The target is the gamma subunit of a bacterial 2-oxoacid:ferredoxin oxidoreductase: MSNRVELRFSGVGGQGAILAGAILAEAAVYFDGKYALQSPTYTAQVRGGATKVDVIISSDPIIFPQTSEINFYLAFAQRAYDRFYGGNNPGNRFFRDMTEDAIVLVDSDLVTNFNDPPHRVIKLPILQLALKELGRTVFSNVLALGIVTGITKVVSDEAIVNAVKRRAPRGTEEMNLKALNIGFNFAKKYMEQKSIDPVTV

The starting binder is a nanobody, numbered sequentially along its chain: QVQLVESGGGLVQAGGSLRLSCAASGSIFRFLGMGWYRQAPGKQRELVATIFADGIIFYADSVKGRFTISRDNAKNTVYLQMNSLKPEDTAVYYCRHLYKIGKNYINYWGQGTQVTVSS

A model of the two together, with the target as the first chain:
């Protein structure tokens, strides 16, 4: 399965994880001419239930439409991290769906218990950073998209910019683009310090 | 299932105009958009213009103000009016239709039509 990248975004209701997955898939398909799919999962039983979206992006048609080798995982909340990745204890882990070199990104204020993960975990106070730099936490999902795309390069910078513009509510385009750019800058600094080649699709 | 046929390419002098069309055949689930990409020799394929099902249009910066994308829903056809053509517009132009079936985004590509702009 050459040039296939699998991503998982997760959180609780209102954090925009599923919307972030949709924007990423649209960037790939609408603007980079790639193939994609997205697979949301909801826990609808209680207010603030855990949600996730799986996104597959490929330069080739997608034959196997289910994630099995996730390259990048984003968690906005402890409950989502526990449910979709780390589990509640060592005997109940979900790490099997991840590649060995997968990268995990978490909100460091909202995910504090990791259950000894075998993957690299990037910890950043994403919601707090969005509040401080942009005045509102609603921009945190777009900020995270800037980090994800800046590290993985799964879509071009132009593609994710255009996808965010297409989705931005009237009057919010400038702030959404600023959020994306903050994420790009973090990713650039991270990659320079680690000397990690971007994932190419 | 869906087949796309591009037409309207050819040789034109700089400053001239061409109109590309792309007719689709076959049945369609959820339509999301249609557009044009181009690929010059030795370069990667690049987006030229897209018109989405909700009516939003995007153009590449290199063609803004010179190219106009439009659609005829009754004929399932997308058009690209190319004005003020430059030699750097020379490429094979590909039509693309985009659909969604469940969780999958489904791309259909045409075979391409050559546009050559001489100086």
């Amino acid at each position: 399965m050459s040039n296939r990248v699998e991503l998982r975004f997760s959180g609780v209701g209102g954090q925009g994880a599923i919307l972030a997955g949709a924007i990423l898939a649209e960037a790939a398909v609408y603007f980079d001419g790639k193939y994609a799919l997205q697979s949301p999962t909801y826990t609808a039983q209680v207010r603030g239930g855990a949600t996730k979206v799986d996104v597959i992006i490929s330069s080739d048609p997608i034959i196997f439409p289910q994630t099995s080798e996730i390259n990048f995982y984003l968690a906005f909340a402890q409950r989502a991290y526990d449910r979709f990745y780390g589990g509640n204890n060592p005997g109940n882990r979900f790490f099997r769906d991840m590649t060995e070199d997968a990268i995990v990104l978490v909100d460091s204020d909202l995910v504090t218990n990791f259950n000894d993960p075998p993957h690299r975990v990037i910890k950043l106070p994403i919601l707090q950073l969005a509040l401080k730099e942009l005045g509102r936490t609603v921009f945190s999902n777009v900020l995270a998209l800037g980090i994800v795309t800046g590290i993985t390069k799964v879509v071009s910078d132009e593609a994710i910019v255009n996808a965010v513009k297409r989705r931005a509510p009237r009057g919010t385009e400038e702030m959404n683009l600023k959020a994306l750019n903050i994420g790009f800058n973090f990713a650039k600094k991270y990659m320079e310090q680690k000397s990690i080649d971007p994932v190419t699709v | 299932q869906v087949q796309l046929v591009e037409s309207g390419g050819g040789l034109v002098q700089a400053g001239g105009s061409l109109r590309l069309s792309c007719a689709a055949s076959g049945s369609i689930f959820r339509f999301l958009g249609m557009g044009w990409y181009r690929q010059a020799p030795g370069k990667q394929r690049e987006l030229v213009a897209t018109i989405f099902a909700d009516g939003i249009i995007f153009y590449a910066d290199s063609v803004k103000g010179r190219f106009t994308i439009s659609r005829d829903n009754a004929k399932n056809t997308v058009y690209l009016q190319m004005n003020s053509l430059k030699p750097e517009d020379t490429a094979v132009y590909y039509c693309r239709h985009l659909y969604k079936i469940g969780k999958n985004y489904i791309n259909y590509w045409g075979q391409g039509t050559q546009v050559t702009v001489s100086s």

The site on the target comprises a helix bearing Val29, Tyr30 and Phe31, a loop through Gly33, a strand from Tyr35 to Pro40, and a second helix bearing Asn162 and Arg166. The binder's CDR3 runs along the strand, while its CDR1, CDR2 and framework cover the helices and loop. All structures and binding outcomes here are predicted rather than measured.

Were the binder to take on p.Phe52Trp, the predicted result would be a large loss of binding. Phe52, in CDR2, nestles against target Tyr30, Phe31 and Arg166. With tryptophan no reliable complex emerges, perhaps because the larger ring does not fit among them.

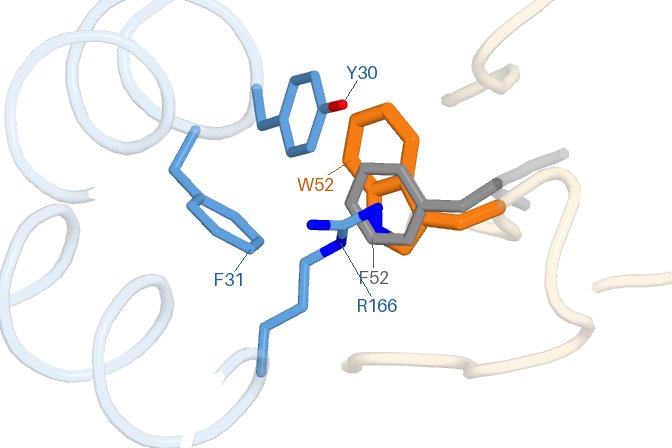
p.Phe52Trp beside target Tyr30, Phe31 and Arg166, with the old side chain gray, the new one orange and target residues blue. Only one of the repeated predictions is pictured each time, with dashes for its possible hydrogen bonds; only those that persist from model to model count as bonds in the text.

With p.Leu98Arg applied, predicted binding is sharply reduced. Leu98, in CDR3, lies against target Val29 and Tyr30, and the arginine variant finds no dependable binding position. A long, charged side chain probably suits this hydrophobic patch poorly.

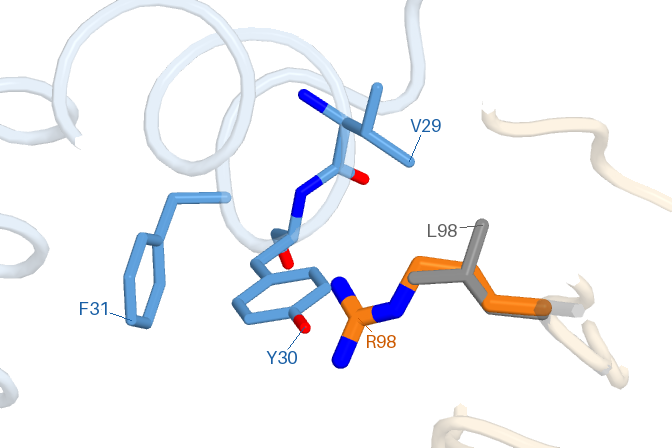
p.Leu98Arg, laid onto the earlier design's pose, with target Val29, Tyr30 and Phe31.

Placed in the incumbent, p.Leu32Arg shifts predicted binding unfavorably. Both side chains at this CDR1 position touch target Tyr30. Elsewhere, binder Tyr105 gains contact with Tyr30, but binder Asp61 comes near the like charge of target Glu158. That repulsion may contribute, as may the loss of a compact hydrophobic side chain.

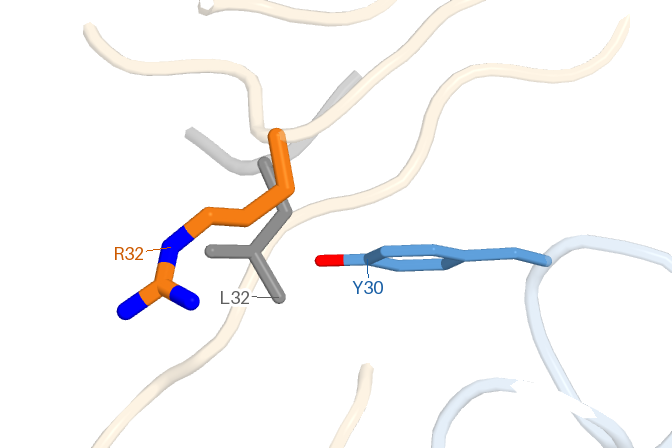
p.Leu32Arg beside target Tyr30.

Taking on p.Lys103Phe improves predicted binding, and this candidate becomes the incumbent. Lys103, in CDR3, pairs backbone to backbone with target Gln38, touches Gln38 and Ser39, and hydrogen-bonds to Ser39. Phenylalanine keeps the pairing and rests on Gln38 and Pro40. The Ser39 bond goes, as does one from binder Arg96 to the target Tyr30 backbone. Either the ring's packing or the removal of a flexible, charged side chain could explain the gain.

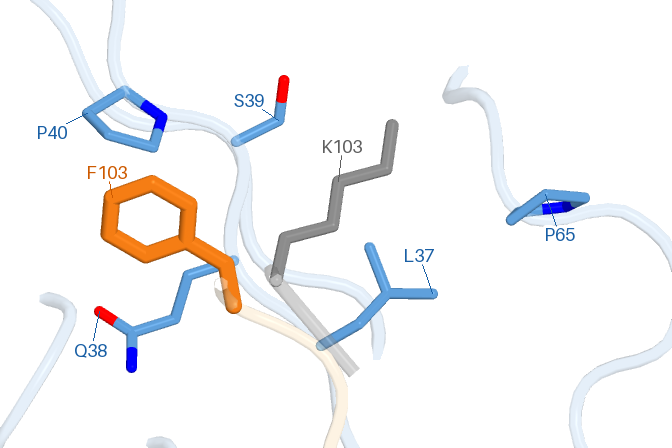
p.Lys103Phe with target Leu37, Gln38, Ser39, Pro40 and Pro65.

With p.Asn107Asp, binding is expected to fall steeply. Asn107, in CDR3, lies against target Tyr35, and the aspartate variant yields no trustworthy complex. The side chains are similar in shape, so the new charge or the lost amide donor is the likely cause.

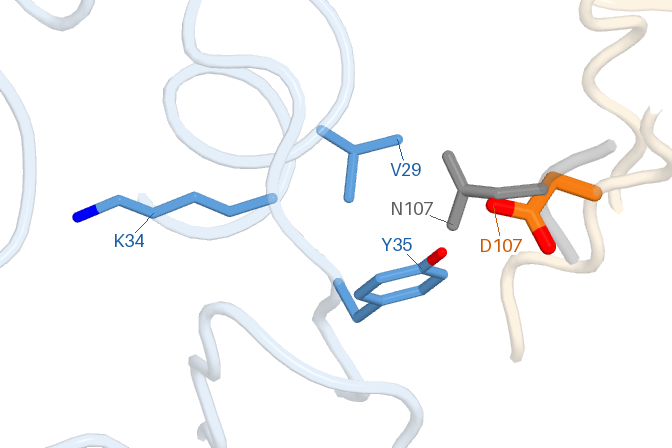
p.Asn107Asp with target Val29, Lys34 and Tyr35.

Introducing p.Tyr105Leu moves predicted binding far in the unfavorable direction. Tyr105, in CDR3, covers target Val29 and Ala36, pairs with the Ala36 backbone and hydrogen-bonds to Gln38. Leucine keeps the pairing and touches Ala25, Glu26 and Val29, but gives up the Ala36 packing and the Gln38 bond. Binder Arg96 regains its Tyr30 bond, while binder Leu98 and Asn107 lose contact with target Val29 and Tyr35, respectively. The broad ring may be needed to seat CDR3 between helix and strand.

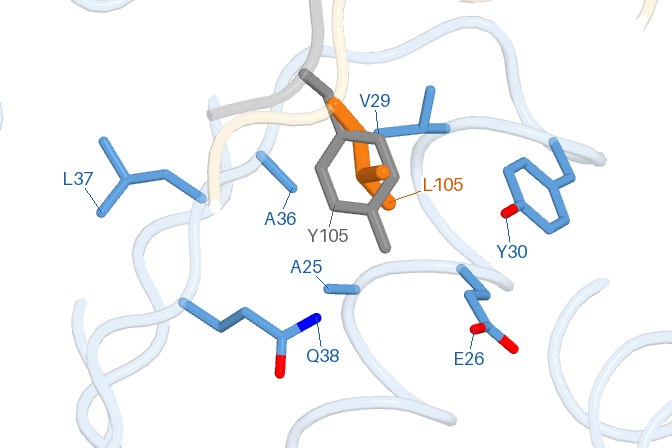
p.Tyr105Leu with target Ala25, Glu26, Val29, Ala36 and Gln38.

Were the binder to adopt p.Asn104Leu, the result would be better predicted binding, so this substitution is carried forward. Asn104 touches target Leu37. Leucine also reaches Ile62, and neighboring binder Phe103 gains contact with target Leu37 and Ser39. The improved hydrophobic match apparently outweighs losing the salt bridge from binder Asp54 to target Arg166 and the bond from binder Tyr105 to target Gln38.

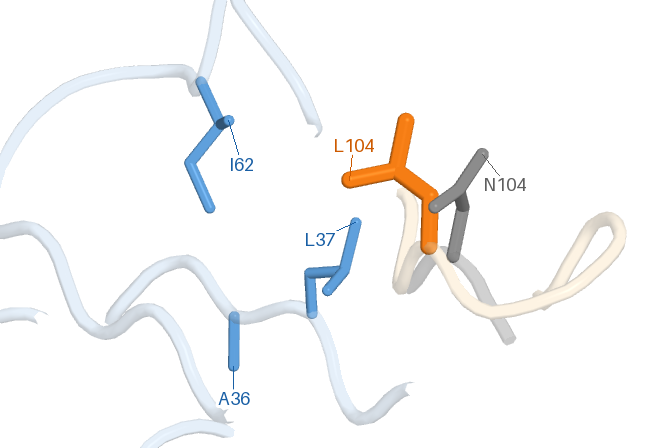
p.Asn104Leu with target Ala36, Leu37 and Ile62.

With p.Leu98Tyr applied, modelled binding is reduced. Tyrosine retains leucine's contacts with target Val29 and Tyr30 and adds a hydrogen bond to the Tyr30 backbone. Nearby, binder Arg96 gains contact with target Gly33 and bonds to the Lys34 backbone, while binder Asn107 loses its own bond to that backbone. The rearrangement suggests that this position, as with arginine, struggles to accommodate anything larger and more polar than leucine.

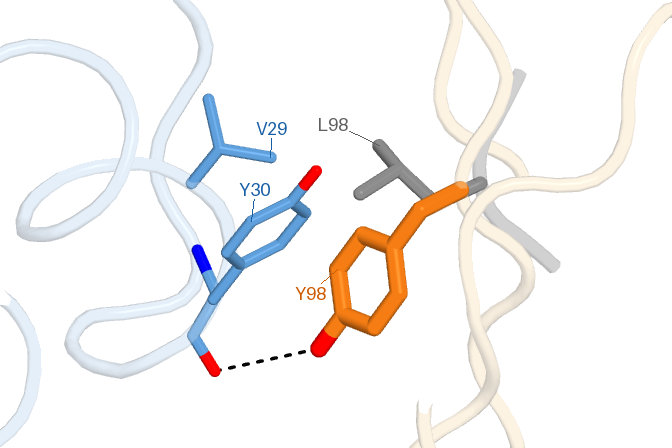
p.Leu98Tyr with target Val29 and Tyr30.

In the incumbent, p.Arg96Ile shifts predicted binding favorably and is retained. Arg96, at the base of CDR3, hydrogen-bonds to the target Val29 backbone. Isoleucine makes no lasting contact with the target, although binder Tyr105 now reaches target Ala25. Removing a bulky charge from the interface may be worth more than the bond it supplies.

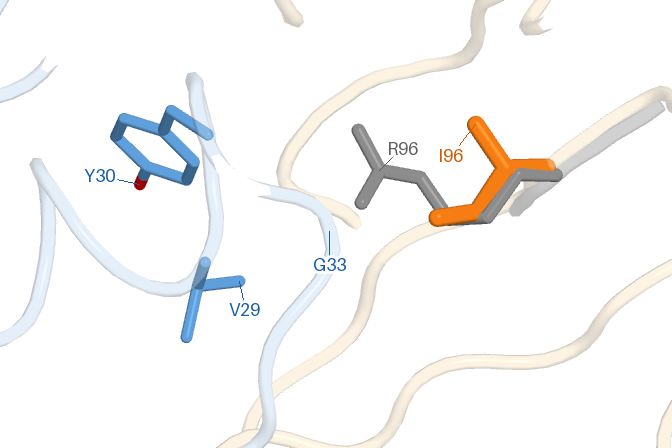
p.Arg96Ile with target Val29, Tyr30 and Gly33.

Were p.Leu32Trp introduced, a large loss of binding would be expected. Tryptophan touches target Tyr30 as leucine does, but binder Leu98 loses contact with target Val29, and binder Trp109 loses a hydrogen bond to target Tyr35. Since arginine also fares poorly here, larger side chains may disturb the fit against the helix.

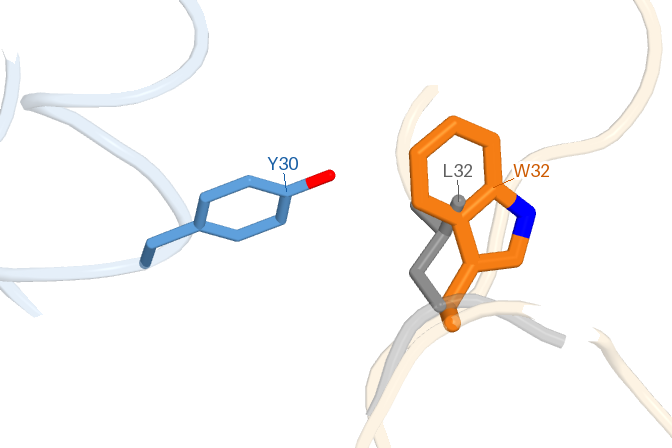
p.Leu32Trp beside target Tyr30.

With p.Tyr105Ile, predicted binding drops sharply. Tyrosine here spans target Ala25, Val29 and Ala36 and pairs with the Ala36 backbone, whereas isoleucine gives no credible docked arrangement. Taken with the leucine result, this suggests that hydrophobicity alone cannot replace the ring.

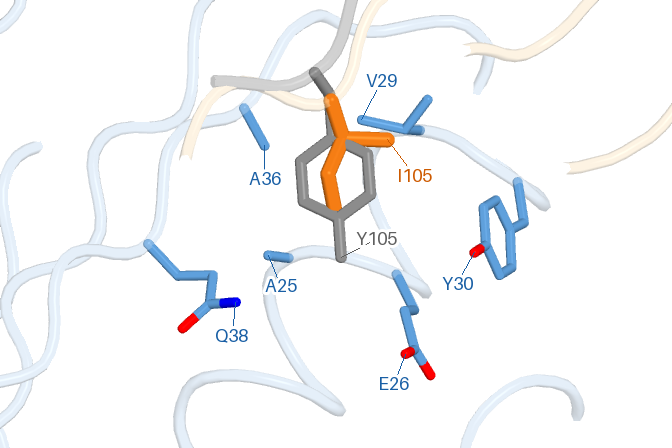
p.Tyr105Ile with target Ala25, Val29, Ala36 and Gln38.

Placed in the incumbent, p.Phe103Gly leaves predicted binding about where it was, and phenylalanine stays. Glycine gives up the packing along target Leu37 to Pro40 and keeps only the backbone pairing with Gln38. The ring therefore seems dispensable, and the earlier gain may owe more to removing lysine.

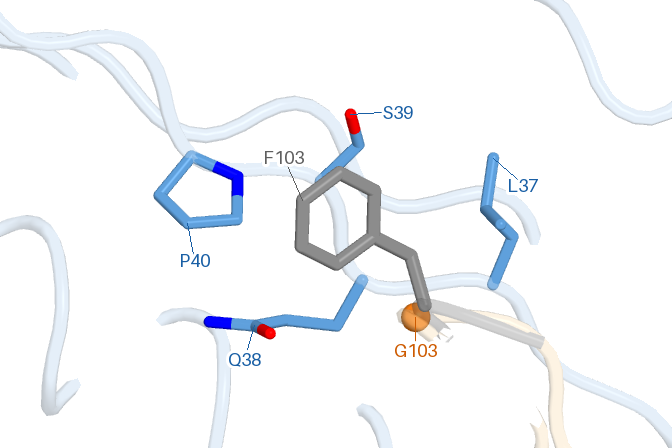
p.Phe103Gly with target Leu37, Gln38, Ser39 and Pro40.

Taking on p.Leu104Phe brings a predicted loss of binding. The ring keeps contact with target Leu37 but meets Pro65 instead of Ile62, and binder Leu98 parts from target Val29. Phenylalanine may be too large to sit where leucine does.

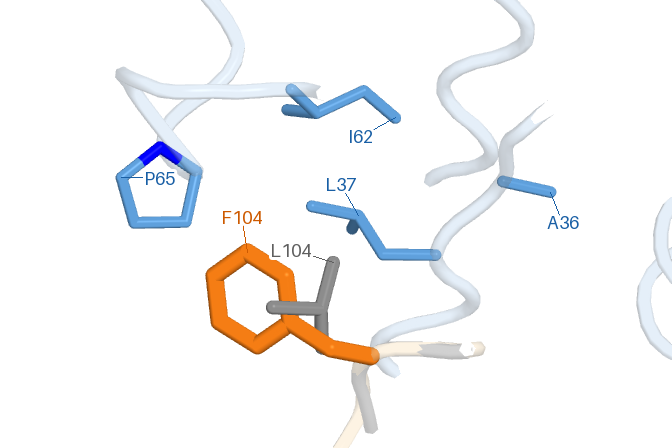
p.Leu104Phe with target Leu37, Ile62 and Pro65.

With p.Leu104Asp applied, computed binding is greatly reduced. Where leucine rests on target Leu37 and Ile62, aspartate only grazes Ala36 and Leu37. A short, charged side chain is probably a poor match for this nonpolar surface, and the return of binder Asp54's salt bridge to target Arg166 does not compensate.

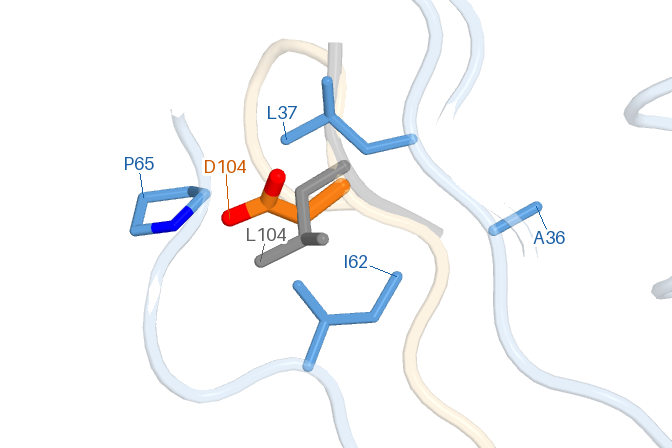
p.Leu104Asp with target Ala36, Leu37 and Ile62.

Introducing p.Phe103Tyr leaves predicted binding essentially unchanged, and the incumbent stands. Tyrosine preserves the backbone pairing with target Gln38 and the packing on Gln38, Ser39 and Pro40, losing only Leu37. Like glycine, it points to a tolerant position.

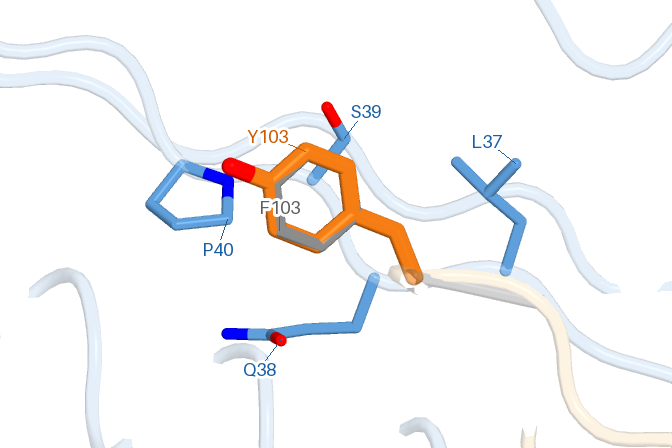
p.Phe103Tyr with target Leu37, Gln38, Ser39 and Pro40.

The best design carries p.Arg96Ile + p.Lys103Phe + p.Asn104Leu. It has a confidently modelled interface and is predicted to bind far better than the starting nanobody: QVQLVESGGGLVQAGGSLRLSCAASGSIFRFLGMGWYRQAPGKQRELVATIFADGIIFYADSVKGRFTISRDNAKNTVYLQMNSLKPEDTAVYYCIHLYKIGFLYINYWGQGTQVTVSS

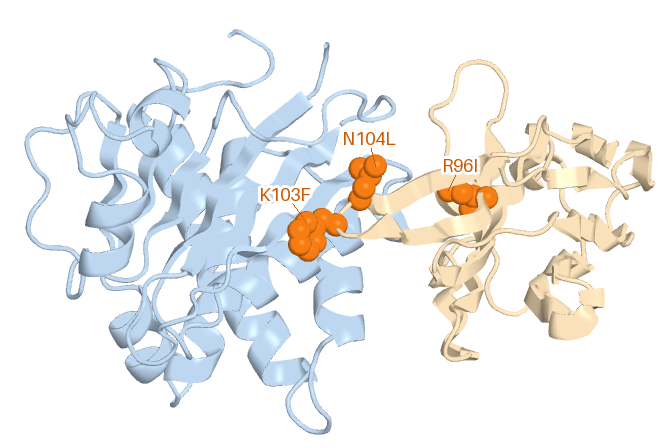
The final complex, with the target pale blue, the binder pale orange and the side chains that differ from the start as orange spheres.

For this target, the predictions favor a CDR3 that pairs with the strand backbone at Ala36 and Gln38, supported by closely fitted, uncharged side chains. They favor binder Tyr105 over target Ala25, Val29 and Ala36, binder Leu104 against target Leu37 and Ile62, and a neutral Asn107 beside target Lys34 and Tyr35. On the target's Val29 to Phe31 helical face, they favor keeping binder Leu32, Leu98 and Phe52. Binder position 96 does better with isoleucine than arginine, and position 103 accepts phenylalanine, tyrosine or glycine, with phenylalanine preferred to lysine.

The substitutions to avoid, as modelled, are larger side chains at binder positions 32, 52 and 98, phenylalanine at 104, aspartate at 104 or 107, and leucine or isoleucine at 105. Across these candidates, a good nonpolar fit appears to matter more than an extra side-chain hydrogen bond or salt bridge.